Mutating a nanobody against a RelE/ParE family toxin

The binder covers a helical face of its target and two nearby loops, a surface that mixes tryptophans and leucines with amide side chains and arginines. The target is a type II toxin-antitoxin system RelE/ParE family toxin from Myxococcota, possibly a single domain of it.

Target sequence: MKVVFLGRSAAQARAVEAWWRDNQGSSSLFTNELALALRLLKRAPEMGAPYAPRADRGVRRLLLRRTQYHIYYVYDRDKKVIGVLAIWSCLRGKPPKLG

Starting nanobody: QVQLQESGGGLVQAGGSLRLSCAASGNLLNVMFMGWYRQAPGKEREFVASILRSGVTNYADSVKGRFTISRDNAKNTVYLQMNSLKPEDTAVYYCAVVKMVGIGPVSTEKYWGQGTQVTVSS

Co-folded model of the target and the binder:
Amino acid sequence: MKVVFLGRSAAQARAVEAWWRDNQGSSSLFTNELALALRLLKRAPEMGAPYAPRADRGVRRLLLRRTQYHIYYVYDRDKKVIGVLAIWSCLRGKPPKLG
Amino acid sequence: QVQLQESGGGLVQAGGSLRLSCAASGNLLNVMFMGWYRQAPGKEREFVASILRSGVTNYADSVKGRFTISRDNAKNTVYLQMNSLKPEDTAVYYCAVVKMVGIGPVSTEKYWGQGTQVTVSS
């Protein structure tokens, strides 16, 4: 099982990691939660909820409960790939653009 | 906007305790966390403790095991219980609220209280 970051998601993840580190005393809180979540997705790629606005493309959304971010992703069963589309706060009024 | 009112600072002997309070009011939508920072004379403001919307707490290494952050959601108030105080804890303590704003994944605004002085004598 492979995880790839698609579109702007890698830049989003890096920006969020840097922000949390700078604003929480060099804490690894977000980094650790993201890493754990990706390991869980590798074992159970369908654990995220279907994301209704883009269910036509098989988009799923996983909540990071501690930091309250979502991982938006797709799972390609045949290629055994998890494609991360966005890292996005639950506290925003607008969802991310997913293409 | 967000208004923050700190209280509970003062002078205390080393080994003593103080409890800081911070009441928040105004537009509290999309708050990521509330927390405490401190600034000693001649130093930059540094992180002390936070409590996230999820209830998760985080502490600077220098205060772990001695300080406890908590909140009362009904009163929009956070507390910092400071035990085993040391002269090195002497600073102005600032309450902060951090809100998610705008469009980007890290577009935030930080709101500060006026600060409360904590002085720990040896």
């Amino acid at each position: 099982m492979k995880v790839v970051f698609l579109g702007r998601s890698a830049a989003q993840a890096r920006a969020v990691e840097a922000w949390w580190r700078d604003n929480q005393g060099s804490s690894s809180l977000f980094t650790n939660e993201l890493a754990l979540a990706l390991r869980l997705l590798k074992r159970a790629p369908e654990m995220g909820a279907p994301y209704a606005p883009r269910a036509d493309r098989g988009v799923r959304r996983l909540l990071l409960r501690r930091t309250q971010y979502h991982i938006y992703y797709v799972y390609d069963r045949d290629k055994k790939v998890i494609g991360v589309l966005a890292i996005w706060s639950c506290l925003r009024g607008k969802p991310p653009k997913l293409g | 906007q967000v208004q923050l009112q700190e209280s509970g600072g003062g002078l205390v002997q080393a080994g003593g305790s103080l409890r800081l309070s911070c009441a928040a009011s105004g537009n509290l939508l999309n708050v990521m966390f509330m927390g405490w920072y401190r600034q000693a004379p001649g130093k930059e403001r540094e992180f002390v403790a936070s409590i996230l919307r999820s209830g998760v707490t985080n502490y600077a290494d220098s205060v772990k095991g001695r300080f406890t952050i908590s909140r009362d959601n009904a009163k929009n108030t956070v507390y910092l219980q400071m035990n085993s105080l040391k002269p090195e804890d002497t600073a102005v303590y600032y309450c902060a609220v951090v809100k998610m704003v705008g469009i980007g994944p890290v577009s935030t605004e930080k709101y500060w209280g006026q600060g409360t002085q904590v002085t720990v004598s040896s």

Residues are numbered sequentially along each chain, not by an antibody scheme. All structures and binding outcomes here are computed, and none has been measured. Each round mutates the parent, the best design so far, which is initially the starting nanobody. Mutated positions always belong to the binder.

Round 1. T108S alters a CDR3 threonine that lies against target W19 and hydrogen-bonds to it. The predicted strength of binding persists, and the parent stays. Serine keeps both interactions, while binder F33, N58 and M100 pick up contacts with target N23, L29 and W19, respectively. The threonine's methyl group appears dispensable.

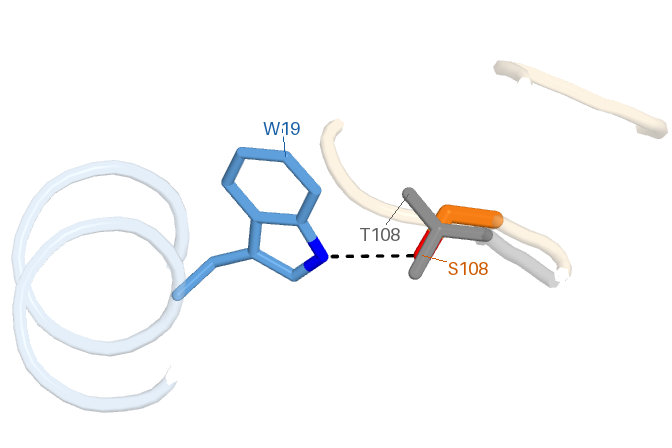
T108S beside target W19, with the old side chain gray, the new one orange and target residues blue. In every panel, a dashed line is a polar contact in that particular model; the description keeps to bonds found in a majority of the models.

Round 2. S54V replaces a CDR2 serine that touches target R66 and hydrogen-bonds to its backbone. The modelled association is on par with the parent's, so the parent is retained. Valine gives up the hydrogen bond but contacts both R66 and Q68 of the target, and the extra packing may offset the loss.

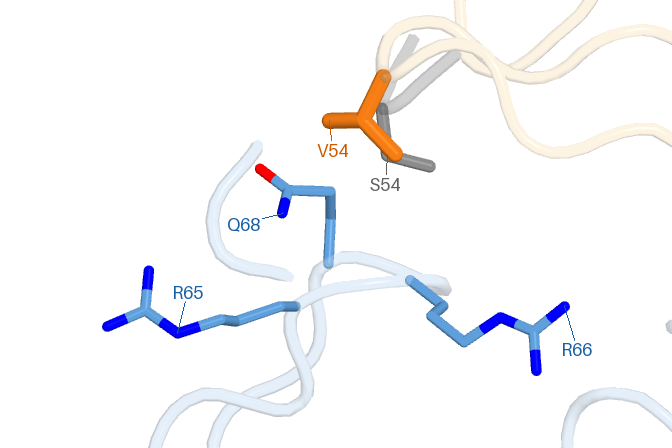
S54V with target R65, R66 and Q68.

Round 3. R53T shortens a CDR2 arginine that rests against target Q68 and L91. The complex shows impaired binding in the prediction, and the mutation is dropped. Threonine only grazes Q68 and loses L91. Arginine's long hydrocarbon stem probably helps it span the two.

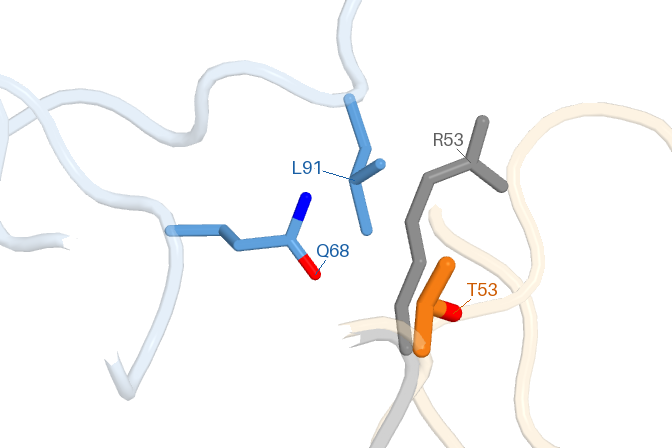
R53T with target Q68 and L91.

Round 4. V56E/T108M changes a CDR2 valine touching target L29 and R66, along with the threonine bonded to target W19. The prediction is a loss in affinity, and the parent stands. The variant cannot be placed reliably on the target. A charge beside L29 or the missing hydroxyl beside W19 could be responsible, but the pair does not separate them.

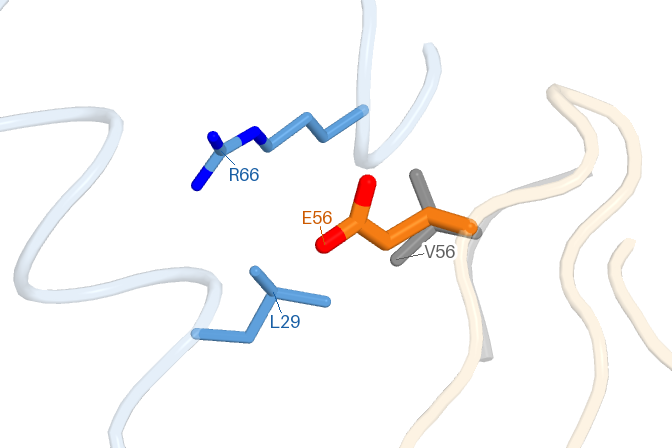
V56E with target L29 and R66.

Round 5. F33R puts arginine in place of a CDR1 phenylalanine that sits against target W19 and Q24. Predicted binding deteriorates sharply, and the variant is discarded. No dependable binding geometry emerges. A flexible, charged chain is probably a poor substitute for a ring in this partly enclosed site.

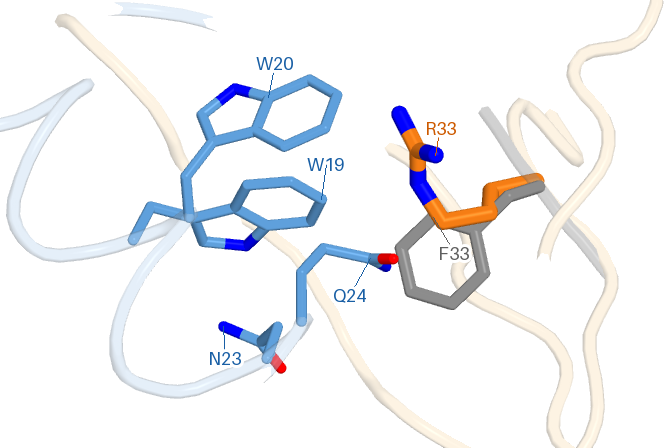
F33R with target W19, W20, N23 and Q24.

Round 6. V31L/R53S alters a CDR1 valine that just brushes target L91, and the arginine spanning target Q68 and L91. The computed strength of binding shrinks, so neither mutation is kept. L31 makes no consistent target contact, while S53 hydrogen-bonds to Q68 but loses L91. The shorter side chain at 53 is a plausible cause, as in round 3, although L31 may contribute.

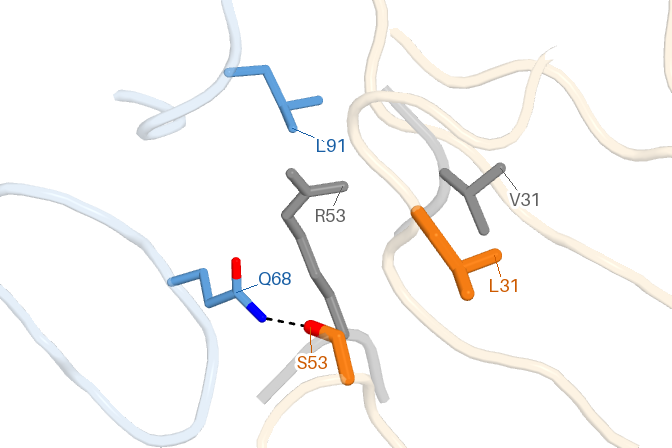
V31L/R53S with target Q68 and L91.

Round 7. V31P changes the same valine at the fringe of target L91. The predicted association is strongly disfavored relative to the parent, which remains. The variant's position on the target is uncertain. So faint an original contact hardly explains this, but proline restricts the backbone and may distort CDR1, whose next two residues both touch target W19.

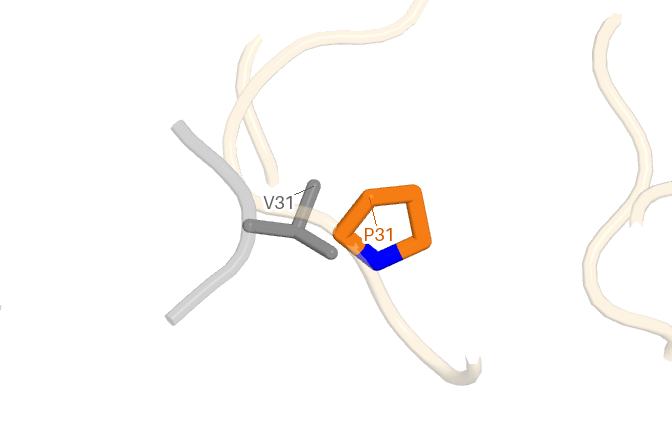
V31P, with no target residue near enough to be drawn.

Round 8. S107L replaces a CDR3 serine that has no consistent contact with the target. The modelled complex shows impaired binding, and serine is retained. Leucine finds no lasting partner either, and the backbone hydrogen bond from binder G104 to target R92 disappears. The effect may be indirect, through the shape of CDR3.

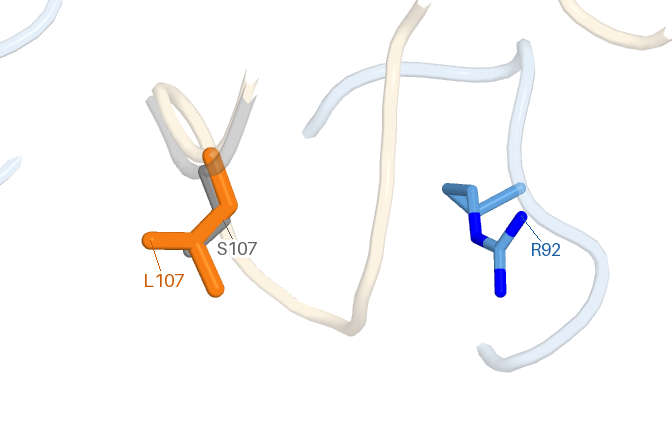
S107L with target R92.

Round 9. F33W/G104Y/V106L enlarges the ring against target W19 and Q24, a CDR3 glycine whose backbone bonds to target R92, and a valine nestled among target A15, V16 and W19. A large loss in affinity is predicted, and the parent is unchanged. No reliable complex is obtained. Crowding is plausible, but the effect cannot be assigned to one mutation.

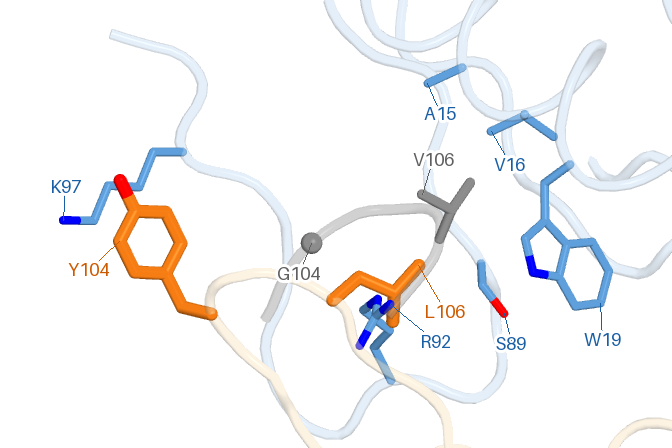
G104Y/V106L laid onto the parent's pose, with target residues including A15, V16, W19 and R92.

Round 10. L52I/V101L alters a CDR2 leucine lying on target W20 and L29, and a CDR3 valine that skims target R92. Computed binding deteriorates greatly, and both mutations are set aside. The variant has no well-defined placement. Isoleucine branches closer to the backbone than leucine and may fit this hydrophobic patch poorly, though L101 could also be at fault.

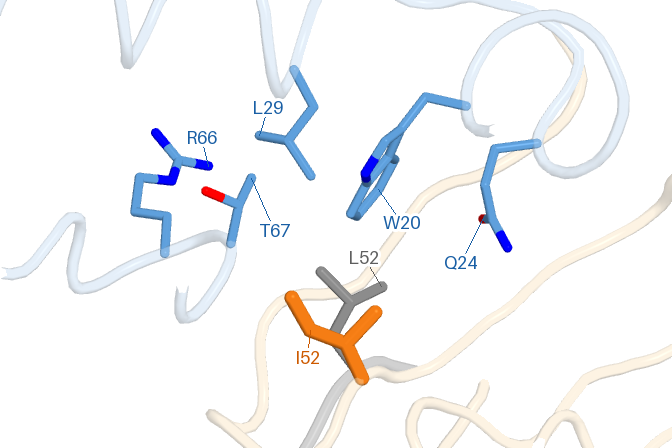
L52I with target W20, Q24, L29, R66 and T67.

Round 11. G104N adds a side chain to the glycine whose backbone bonds to target R92. The predicted strength of binding holds about level, and the parent stays. Asparagine lightly touches target W88, and the bond to R92 is gone. That bond therefore seems expendable, and its loss alone is unlikely to explain round 8.

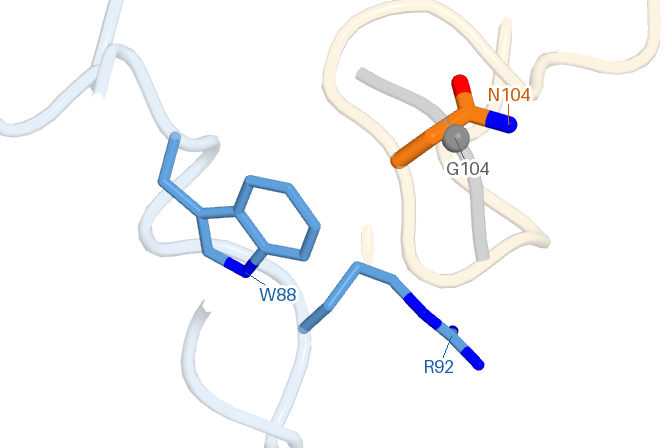
G104N with target W88 and R92.

Round 12. F33N substitutes a small amide for the ring against target W19 and Q24. The modelled association is heavily disfavored relative to the parent, so phenylalanine remains. The variant's docking is unresolved. Since arginine fares similarly, the likely common cause is the loss of aromatic packing.

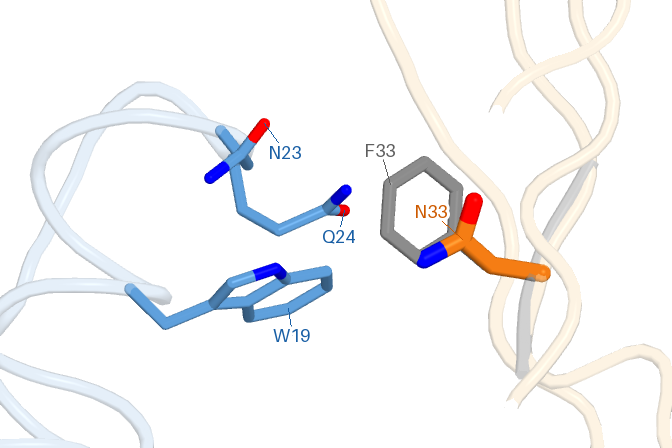
F33N with target W19, N23 and Q24.

Round 13. G104Y, now by itself, replaces the glycine bonded to target R92. The complex shows impaired binding in the calculation, and the mutation is rejected. Its contacts cannot be established with confidence. Because asparagine is tolerated, tyrosine's bulk is a likelier problem than any strict need for glycine. The deeper fall in round 9 suggests that F33W, V106L or both add to the cost.

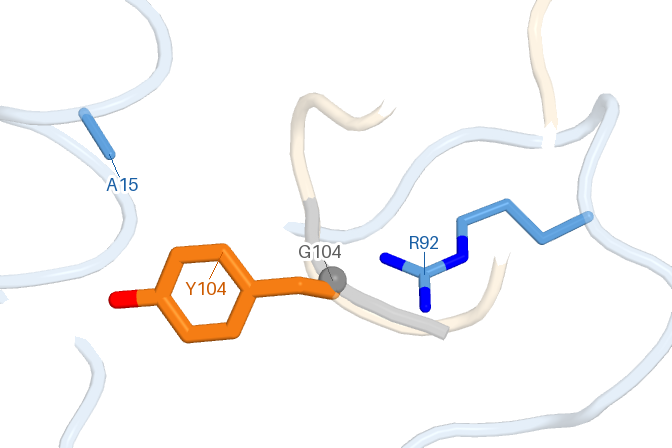
G104Y with target A15 and R92.

Round 14. N30D/R53H changes a CDR1 asparagine resting on target L91, and the arginine against target Q68 and L91. Affinity is predicted to fall, and the parent stands. D30 only brushes target L91, R92 and G93, H53 keeps L91 but loses Q68, and binder M32 leaves target W20. Once again a shorter residue at 53 fails to reach both partners, though its share of the loss is uncertain.

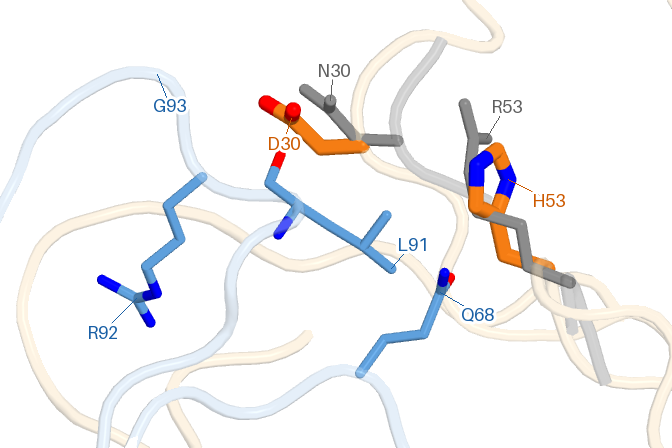
N30D/R53H with target Q68, L91, R92 and G93.

Round 15. F33Y/V56T/V101S introduces hydroxyls at the ring against target W19 and Q24, the valine against target L29 and R66, and the valine skimming target R92. Predicted binding improves, and this variant becomes the parent. All three residues keep their partners, while binder N58 loses its hydrogen bond to the backbone of target Q24. The contacts do not explain the gain, and no one mutation can be credited. Tyrosine does preserve the ring, and threonine the branched shape of valine.

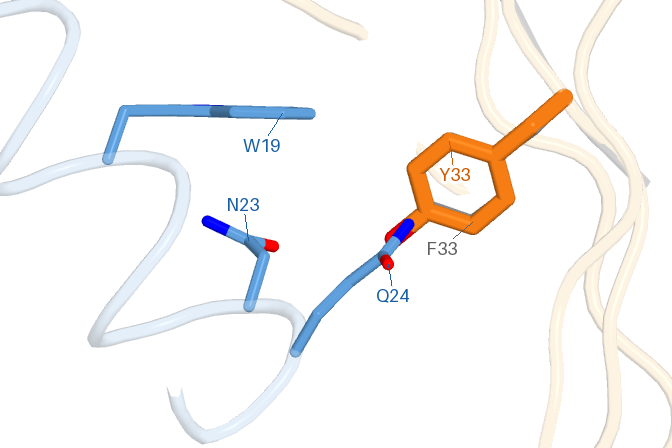
F33Y with target W19, N23 and Q24.

Round 16. M32I/M100P replaces two methionines. In the new parent, M32 in CDR1 touches target W19, W20, Y69 and L91, and M100 in CDR3 touches target S89, L91 and R92. The computed strength of binding grows, and both mutations are carried forward. I32 retains only W19 and L91, and P100 only L91 and R92. Binder N30 gains contact with L91, while binder P105 leaves target Q12. With fewer partners overall, the benefit may come from less flexible residues holding the loops in shape.

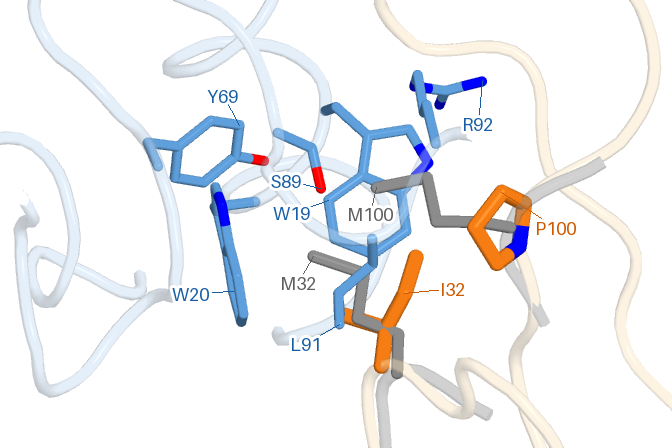
M32I/M100P with target W19, W20, Y69, S89, L91 and R92.

Round 17. V106P changes the valine seated among target A15, V16 and W19. The predicted association is strongly disfavored relative to the parent, and valine stays. Proline touches only W19. Binder P105 also loses target W88, and binder S107 loses the backbone hydrogen bond to target R92 that it makes in this parent. Proline probably both underfills the site and bends the neighboring backbone.

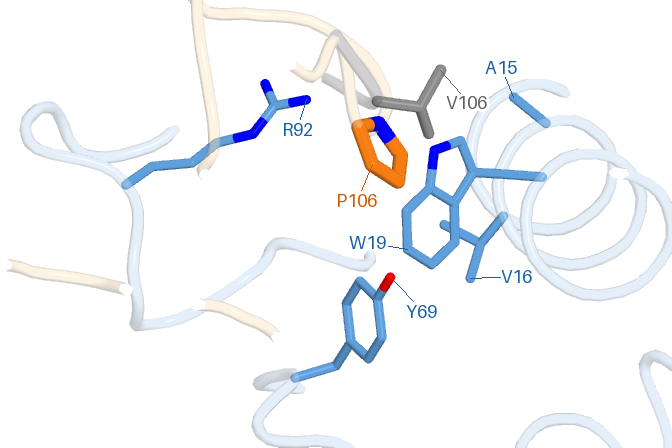
V106P with target A15, V16, W19, Y69 and R92.

Round 18. N30V/S54W/P100L alters the asparagine on target L91, the serine bonded to target R66, and the proline against target L91 and R92. The modelled complex shows severely impaired binding, and none of the mutations is kept. No trustworthy arrangement is found. Tryptophan may be too large where valine was tolerated, or losing proline may loosen CDR3, but neither effect is isolated.

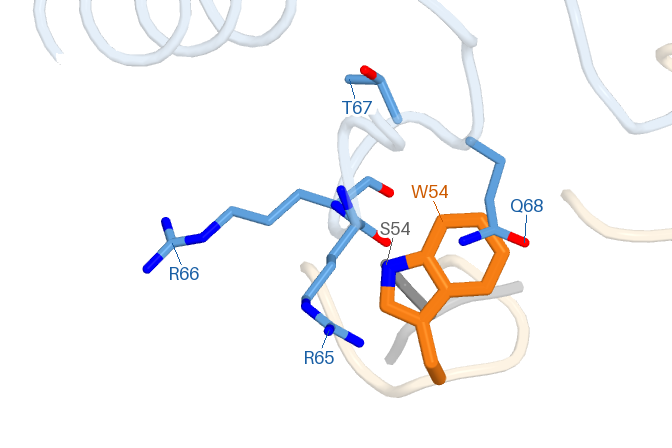
S54W laid onto the parent's pose, with target R65, R66, T67 and Q68.

Round 19. S107D replaces the serine whose backbone bonds to target R92. A gain in affinity is predicted, and the mutation is adopted. Aspartate keeps that bond, and binder S101 gains a backbone hydrogen bond to the same arginine. A negative charge near R92 may help settle the loop, although no salt bridge is seen. Together with the earlier leucine result, this suggests that the position suits a small polar residue.

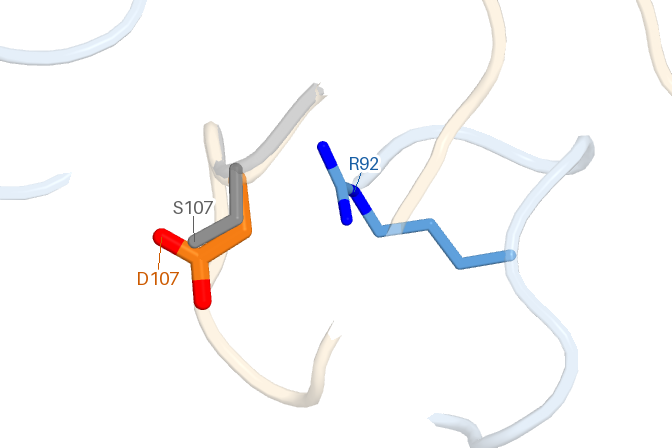
S107D with target R92.

The best design carries M32I/F33Y/V56T/M100P/V101S/S107D. It is predicted to bind far better than the starting nanobody, and its interface is modelled with confidence.

Final nanobody: QVQLQESGGGLVQAGGSLRLSCAASGNLLNVIYMGWYRQAPGKEREFVASILRSGTTNYADSVKGRFTISRDNAKNTVYLQMNSLKPEDTAVYYCAVVKPSGIGPVDTEKYWGQGTQVTVSS

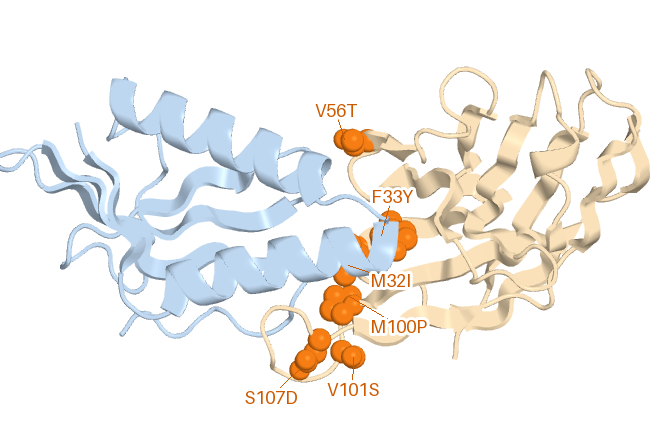
The final complex, with the target pale blue, the binder pale orange and side chains that differ from the start as orange spheres.

Against this target, the predictions favor close packing around helical W19, with phenylalanine or tyrosine at binder position 33, valine at 106 and a small hydroxyl residue at 108. The best design also lays binder L52 on target W20 and L29, while binder Y37, S50, N58 and K110 supply hydrogen bonds to target N23 and Q24, although these four are never varied.

At the target's loops, the predictions favor a long arginine at binder position 53 to span Q68 and L91, and a CDR3 whose backbone hydrogen-bonds to R92, with aspartate at 107. Binder position 54 accepts serine or valine. Binder I32 with P100, and Y33 with T56 and S101, are supported only as groups.

The changes to avoid, on these predictions, are nonaromatic polar residues at binder position 33, shorter side chains at 53, proline at 31 or 106, tyrosine at 104 and leucine at 107.